Reading a protein surface, one binder change at a time

The surface at stake here is a mixed one. Two helices and a strand of the target come together to form it, with a loop at one edge, and greasy patches sit close to both acidic and basic side chains. The target is an endonuclease domain-containing protein from Sphingomonas, and the binder is a small designed protein of 64 residues. Nothing here was measured in a laboratory: the structures and the binding effects alike are computational predictions.

Target sequence: MRRAMTEPENRLWLALRGRRLNGVKFARQVVVGPYIVDFCARTPRLAIEVDGDTHTDQSRDDRRTSALARMGYRVIRFANSDIMTNIDGVLHDIGVALAATPHPTLSPPGRGLSDDRP
Starting binder sequence: RAPLVQSRRYRDGREREILAGLLDLADAARVARIFARAMDLRPGEYIFVRRLDEDEELVRVPPR

In the starting model, the binder's second strand ran alongside the target's strand, and the backbone of binder Ala20 hydrogen-bonded with the backbone of target Val75. Nearby, binder Leu19 and Leu22 rested on target Arg74, while binder Glu17 formed a salt bridge with target Arg77 but also sat near Asp62, an acid like itself. The binder's first helix placed Phe35 against target Val96 and Val31 against target Ala100. In a binder loop, Leu52 covered target Asp62, Thr65 and Ser66, next to Asp53, which faced the like charge of Asp62. At the edge, binder Pro3 touched target Ala69. Each mutant below was built on the best design so far, called the template, and judged against it.

The first mutant carried A38S/M39H, at the end of the binder's first helix and the start of the loop after it. Introduced into the template, the pair produced a predicted gain in binding to the target. Ala38 had made only slight contact with target His92, and Met39 only slight contact with target Asp93. In the new model Ser38 lay against His92 and hydrogen-bonded to Asp93, and His39 also hydrogen-bonded to Asp93. A likely reason is that polar side chains suit an acid better than alanine and methionine do, though the pair alone can't say which change mattered more. Ser38 and His39 both went into the template.

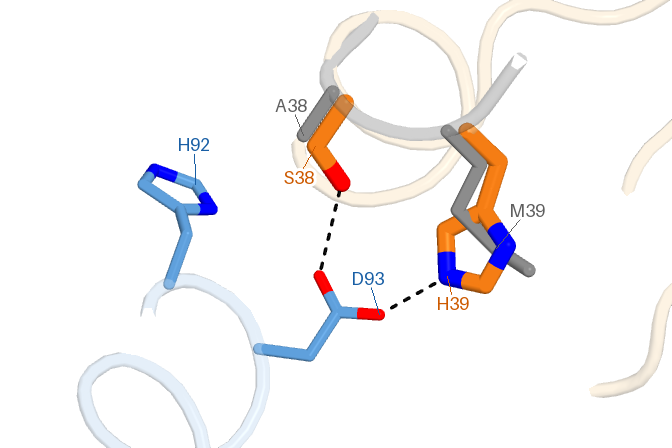
Close-up of A38S/M39H beside target His92 and Asp93, with the old side chains in gray, the new ones in orange and the target's residues in blue. Only one of the repeated predictions is pictured each time, with dashes for its possible hydrogen bonds; the discussion ignores those that don't recur across predictions.

Next came L52D, in the binder loop over the target's first helix. Binding-wise, the mutant was predicted to be severely impaired. Leu52 had covered target Asp62, Thr65 and Ser66; Asp52 kept only a hydrogen bond to Ser66. Pro3 regained its contact with target Ala69 and Ala20 touched Thr65, but neither offset the change. The probable problem is an acid replacing a greasy side chain close to Asp62, itself an acid. Leu52 stayed.

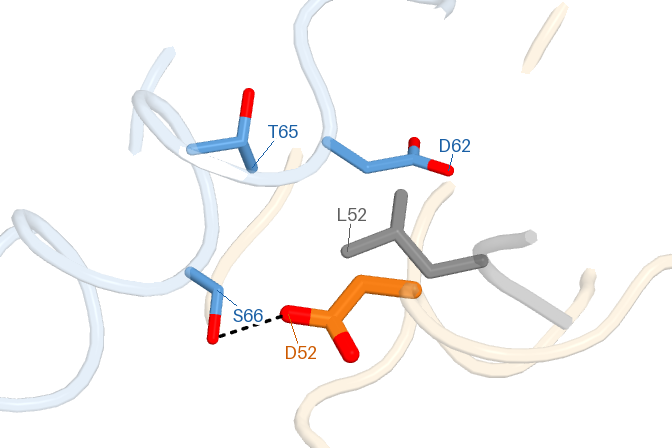
Close-up of L52D beside target Asp62, Thr65 and Ser66.

R16E/I18Q changed two positions on the binder's second strand. With both in place, predicted binding deteriorated sharply versus the template. Arg16 had rested on target Ala79. Ile18 had covered target Ile76 and shared a backbone-to-backbone hydrogen bond with Arg77. The mutant gave no reliable model of the complex, so its new contacts can't be read. One change reversed a charge and the other made a greasy side chain polar; either could have hurt, and this mutant doesn't separate them. The template was unchanged.

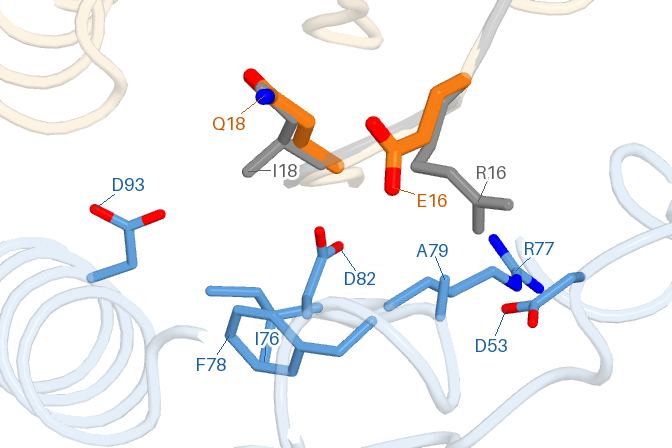
Close-up of R16E/I18Q, with the mutant laid onto the earlier design's pose, near target Ile76, Arg77, Ala79 and Asp82.

G21Q put a side chain on the binder's second strand where glycine had none. Were the binder to take on this change, the expected result would be a loss of binding. Gly21 had only grazed target Arg74, whereas Gln21 lay against it. The binder also shifted: Leu22 and Pro3 reached target Ala69 and Leu23 reached Pro102, but Leu19 lost its contact with Ile76. Perhaps the added bulk pushed the strand out of a better position. Gly21 was kept.

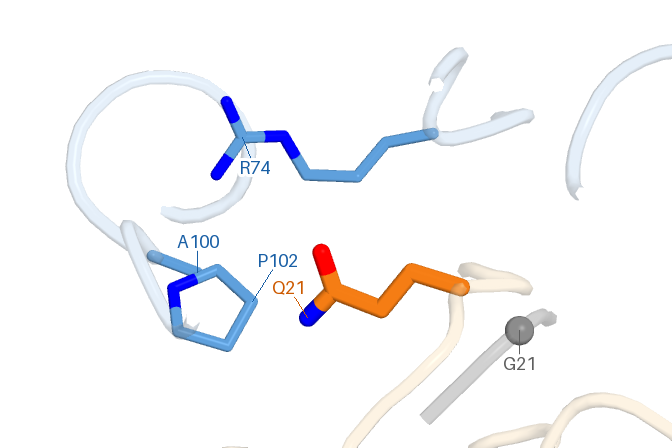
Close-up of G21Q beside target Arg74, Ala100 and Pro102.

One residue back, A20Y replaced a small side chain with a large aromatic one. In the presence of Tyr20, predicted binding to the target appeared greatly diminished. Yet the new side chain made more contact than the old: it lay against target Thr65, Val75 and Arg77 and hydrogen-bonded to Arg77, and the backbone pairing with Val75 survived. The binder shifted, however, and Leu19 lost its contact with Ala97. Tyrosine may simply be too large for this spot between the strands. Ala20 remained in the template.

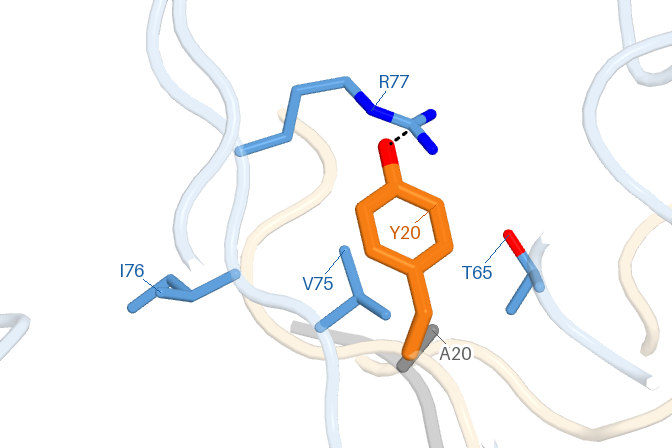
Close-up of A20Y beside target Thr65, Val75, Ile76 and Arg77.

L52Y returned to the loop position over the target's first helix. Introduced into the template, it produced a predicted loss in binding to the target. Tyr52 still covered target Asp62 and Thr65 but no longer Ser66, while Pro3 picked up Ala69. A broad, flat ring probably fits this small patch less well than leucine, though the loss was milder than the one predicted for aspartate. Leu52 stayed again.

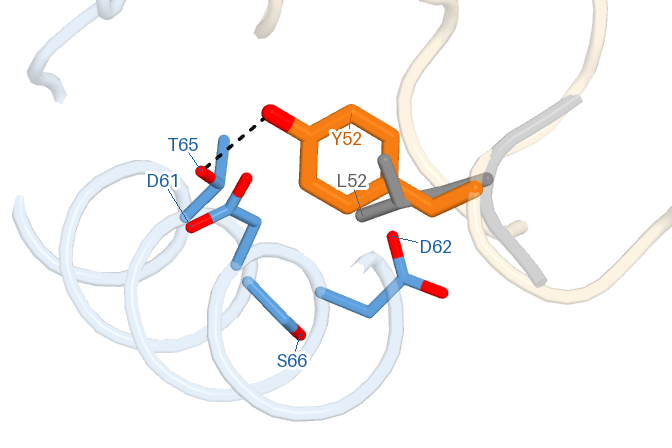
Close-up of L52Y beside target Asp61, Asp62, Thr65 and Ser66.

L52I kept the side chain greasy and the same size, changing only where it branches. Binding-wise, the mutant was predicted to be improved. Ile52 covered the same target residues as leucine, Asp62, Thr65 and Ser66, and Pro3 again touched Ala69. That Pro3 contact had also appeared with aspartate and tyrosine here, so it is a poor explanation. A better fit of the branched side chain is possible, but the contacts don't prove it. Ile52 joined the template.

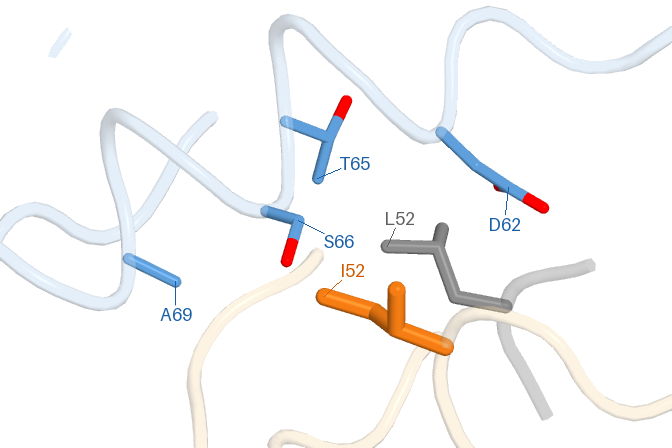
Close-up of L52I beside target Asp62, Thr65, Ser66 and Ala69.

S38A undid one half of the first mutant, leaving His39 in place. Predicted binding deteriorated versus the template. In this template's model, Ser38 had made only light contact with target His92 and Asp93. Ala38 gained a hydrogen bond from its backbone to His92 and touched Val96, but Ile18 lost its backbone hydrogen bond with Arg77 and Leu19 its contact with Ala97. The likeliest reason is the loss of a polar group near Asp93, which would mean that serine had earned part of the earlier gain. Ser38 was retained.

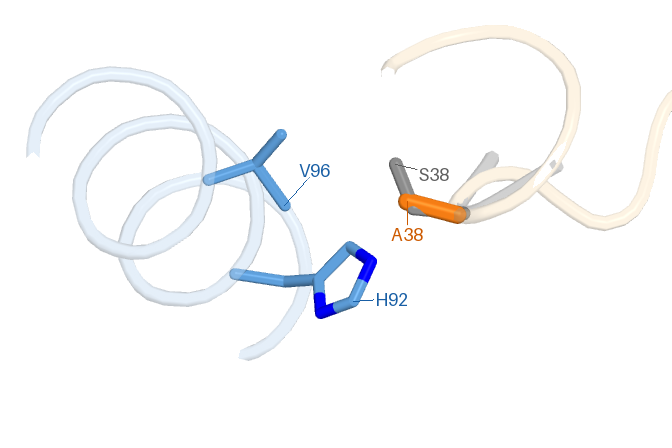
Close-up of S38A, with the old binder laid onto the new pose, beside target His92 and Val96.

F35S swapped a large aromatic side chain on the binder's first helix for a small polar one. Were the binder to take on this change, the modelled result would be a severe loss of binding. Phe35 had lain against target Asp93 and Val96; Ser35 only brushed Asp93. Serine is probably too small and too polar to replace the greasy cover over Val96. Phe35 stayed.

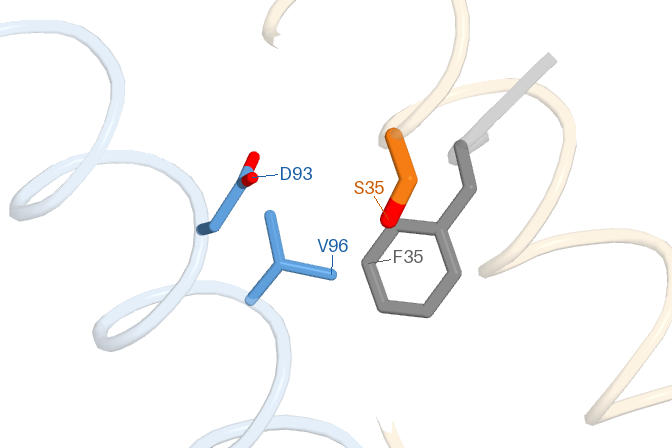
Close-up of F35S beside target Asp93 and Val96.

R16Q revisited a position changed earlier only in company. In the presence of Gln16, predicted binding to the target appeared essentially unaffected. Arg16 had formed a salt bridge with target Asp82, and Gln16 replaced it with a hydrogen bond to the same residue. That exchange may explain the even result: glutamine gives up the charge but can still satisfy an acid. With no gain to carry forward, the template kept Arg16.

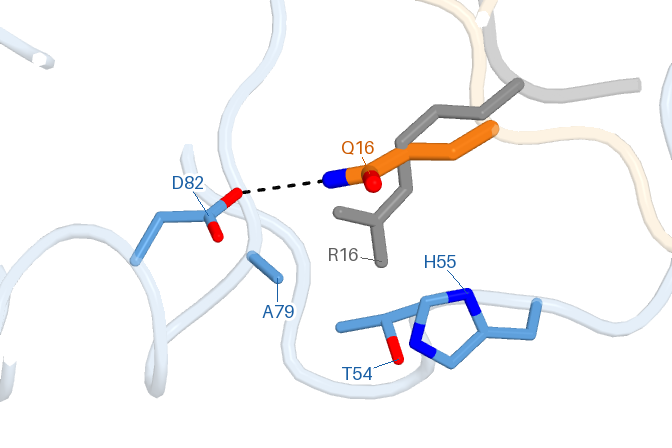
Close-up of R16Q beside target Thr54, His55, Ala79 and Asp82.

L23R changed a loop residue just after the binder's second strand, one with no steady contact with the target. Introduced into the template, it produced a predicted gain in binding to the target. Arg23 only skimmed target Ala69 and Arg70, and a basic side chain near another base isn't an obvious benefit. The model also lost a salt bridge between binder Asp55 and target Arg60. The contacts therefore don't explain the gain. Arg23 was carried forward all the same.

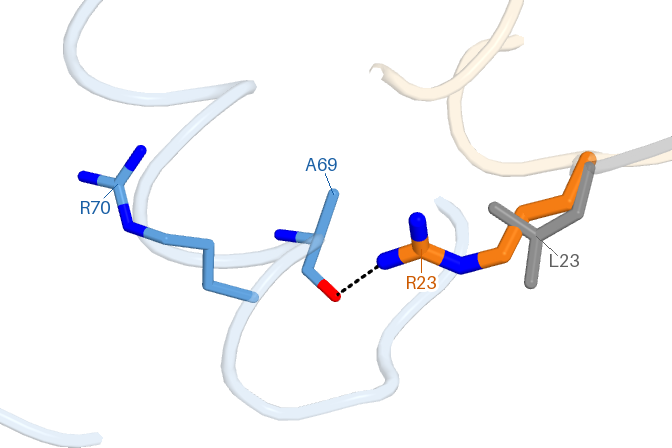
Close-up of L23R beside target Ala69 and Arg70.

L22F enlarged a greasy side chain at the end of the binder's second strand. Binding-wise, the mutant was predicted to be severely impaired. Phe22 touched the same target residues as Leu22 had, Arg74 and Ala100. Elsewhere, though, Val31 lost its contact with Val96 and Ile52 its contact with Ser66. The bulkier ring may have disturbed the fit around it. Leu22 stayed in the template.

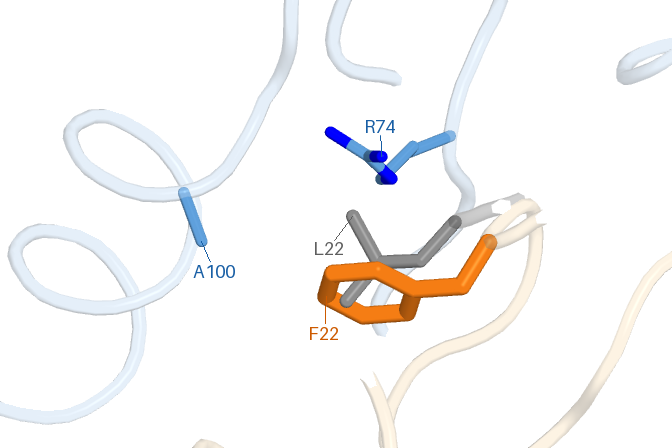
Close-up of L22F beside target Arg74 and Ala100.

L22F/D55P combined that same change with a proline in a binder loop. Predicted binding again deteriorated sharply versus the template. Phe22 now kept only Arg74, and position 55 had no steady target contact before or after. Asp27 gained a salt bridge with Arg74, but Ser38 lost its hydrogen bond to Asp93 and Arg50 its salt bridge with Asp62. Since phenylalanine alone had been enough for a large loss, it is the likelier culprit, and the share of D55P remains unknown. Neither change was kept.

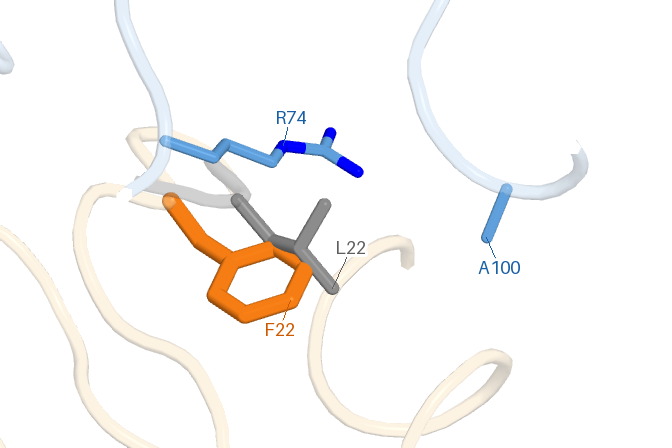
Close-up of L22F, from the L22F/D55P mutant, beside target Arg74 and Ala100.

D53E lengthened an acidic side chain in the loop next to Ile52. Were the binder to take on this change, the predicted result would be no real change in binding. Asp53 had sat near target Asp62, an unfavorable pairing of like charges. Glu53 lay against Asp62 and made a backbone hydrogen bond to it. Keeping the same charge probably left the balance much as it was. The template retained Asp53.

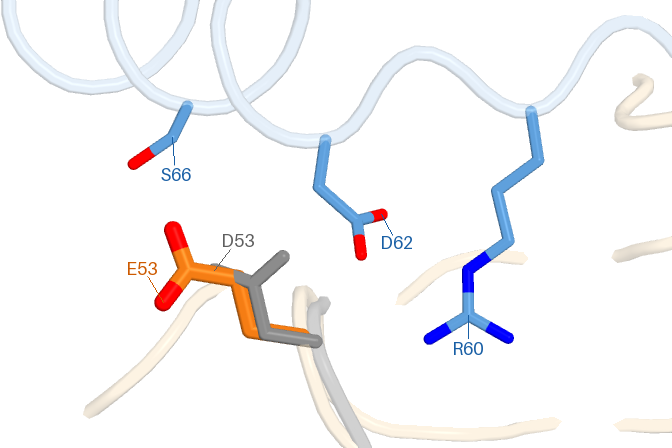
Close-up of D53E beside target Arg60, Asp62 and Ser66.

I18S tested position 18 by itself. In the presence of Ser18, predicted binding to the target appeared greatly diminished. The backbone hydrogen bonding with target Arg77 persisted, so its loss can't be the cause. Ala20 gained contact with Thr65, while Val31 lost Val96. What disappeared at position 18 was a sizeable greasy side chain, and that is the likeliest reason. It also fits the earlier failure of glutamine here, though that mutant had a second change. Ile18 stayed.

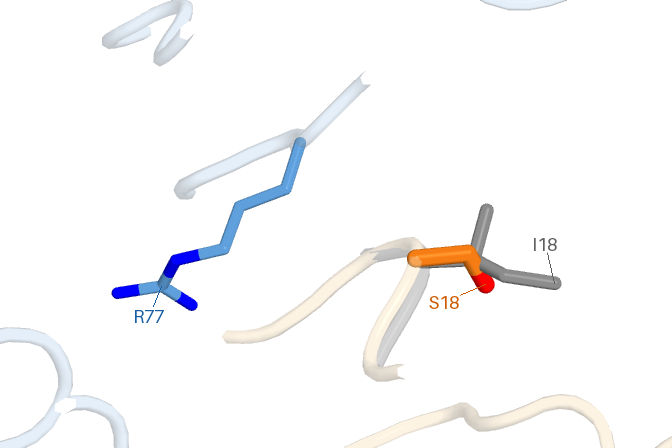
Close-up of I18S beside target Arg77.

S38A/P62E paired the earlier alanine change with an acid near the binder's tail. Introduced into the template, the two produced a predicted loss in binding to the target. Ser38 had hydrogen-bonded to target Asp93; Ala38 only grazed His92 and Val96. Position 62 had no steady contact with the target in either form. The result matches what alanine did alone, presumably through the same loss of polarity near Asp93, and leaves the effect of P62E unresolved. Ser38 and Pro62 both remained.

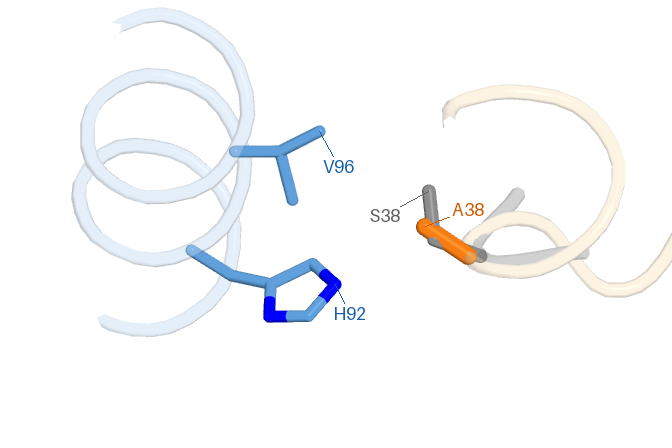
Close-up of S38A, from the S38A/P62E mutant, with the old binder laid onto the new pose, beside target His92 and Val96.

A20K/D53E joined a long basic side chain on the second strand to the acid swap already seen. Binding-wise, the mutant was predicted to be severely impaired. Lys20 looked busy: it formed a salt bridge with target Asp61, hydrogen-bonded to Thr65 and kept the backbone pairing with Val75. But it also came close to Arg77, another base, and Arg50 lost its salt bridge with Asp62. As D53E had been neutral alone, suspicion falls on lysine, perhaps for its size and its charge near Arg77. The template stood as before.

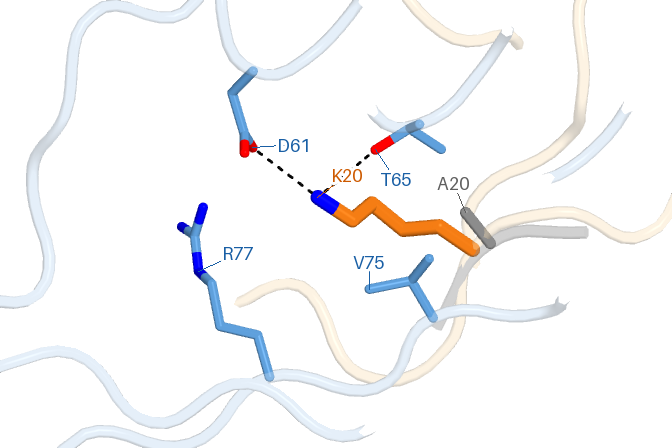
Close-up of A20K, from the A20K/D53E mutant, beside target Asp61, Thr65, Val75 and Arg77.

A20D/S38V changed one position on the strand and one on the helix. Predicted binding deteriorated sharply versus the template. Ala20 had paired through its backbone with target Val75, and Ser38 had hydrogen-bonded to target Asp93. No trustworthy model of the mutant emerged, so the fate of those contacts is unknown. Aspartate brings charge to a spot that had held a small, neutral side chain, and valine removes polarity beside Asp93; either is a plausible cause. Neither was adopted.

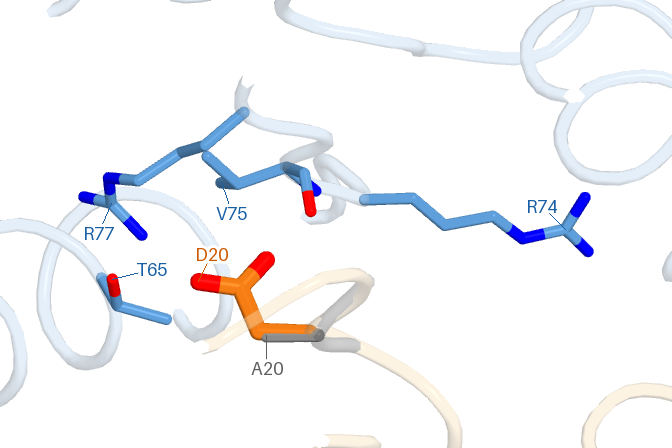
Close-up of A20D, from the A20D/S38V mutant, laid onto the earlier design's pose, beside target Thr65, Arg74, Val75 and Arg77.

The best design overall was therefore the template that carried A38S, M39H, L52I and L23R, and it was predicted to bind far better than the starting binder.

Best binder sequence: RAPLVQSRRYRDGREREILAGLRDLADAARVARIFARSHDLRPGEYIFVRRIDEDEELVRVPPR

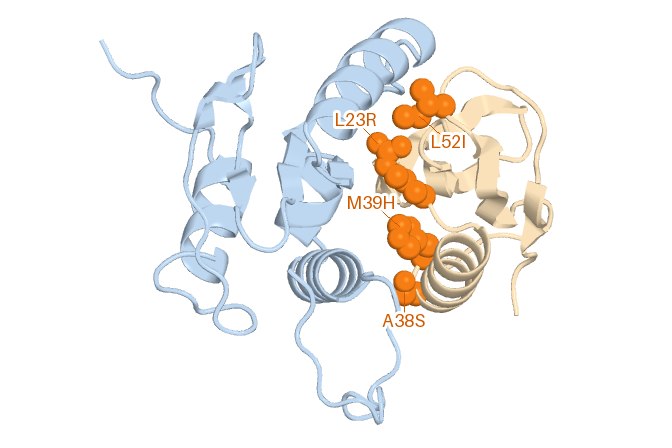
The whole complex, with the target in pale blue, the binder in pale orange and the side chains that differ from the start shown as orange spheres.

For this target, the predictions favor a binder strand paired with the target's strand at Val75 and Arg77, with a small residue at position 20. Tyrosine there was predicted to be costly despite its added contacts, and lysine and aspartate fared badly in combinations. Glycine was preferred to glutamine at 21. Position 18 wants a greasy side chain such as isoleucine, since serine alone brought a large predicted loss. Position 22 favors leucine over the bulkier phenylalanine.

On the helix, an aromatic residue at 35 should cover Val96; serine was a poor substitute. At 38, serine near Asp93 was favored over alanine, and histidine at 39 came with it in the pair that improved the prediction, though it was never tested alone. At 52, over Thr65 and Ser66, isoleucine was favored over leucine, while tyrosine and especially aspartate were worse. Position 16 can apparently use arginine or glutamine near Asp82; glutamate is doubtful, having been tried only alongside a change at 18. Position 53 tolerated either acid, and arginine at 23 helped for reasons the contacts don't reveal.

The broader lesson is to avoid bulk on the paired strand, polar replacements in the greasy contacts and an added acid beside Asp62. Extra contacts alone are a weak guide: several mutants gained them and were still predicted to bind worse.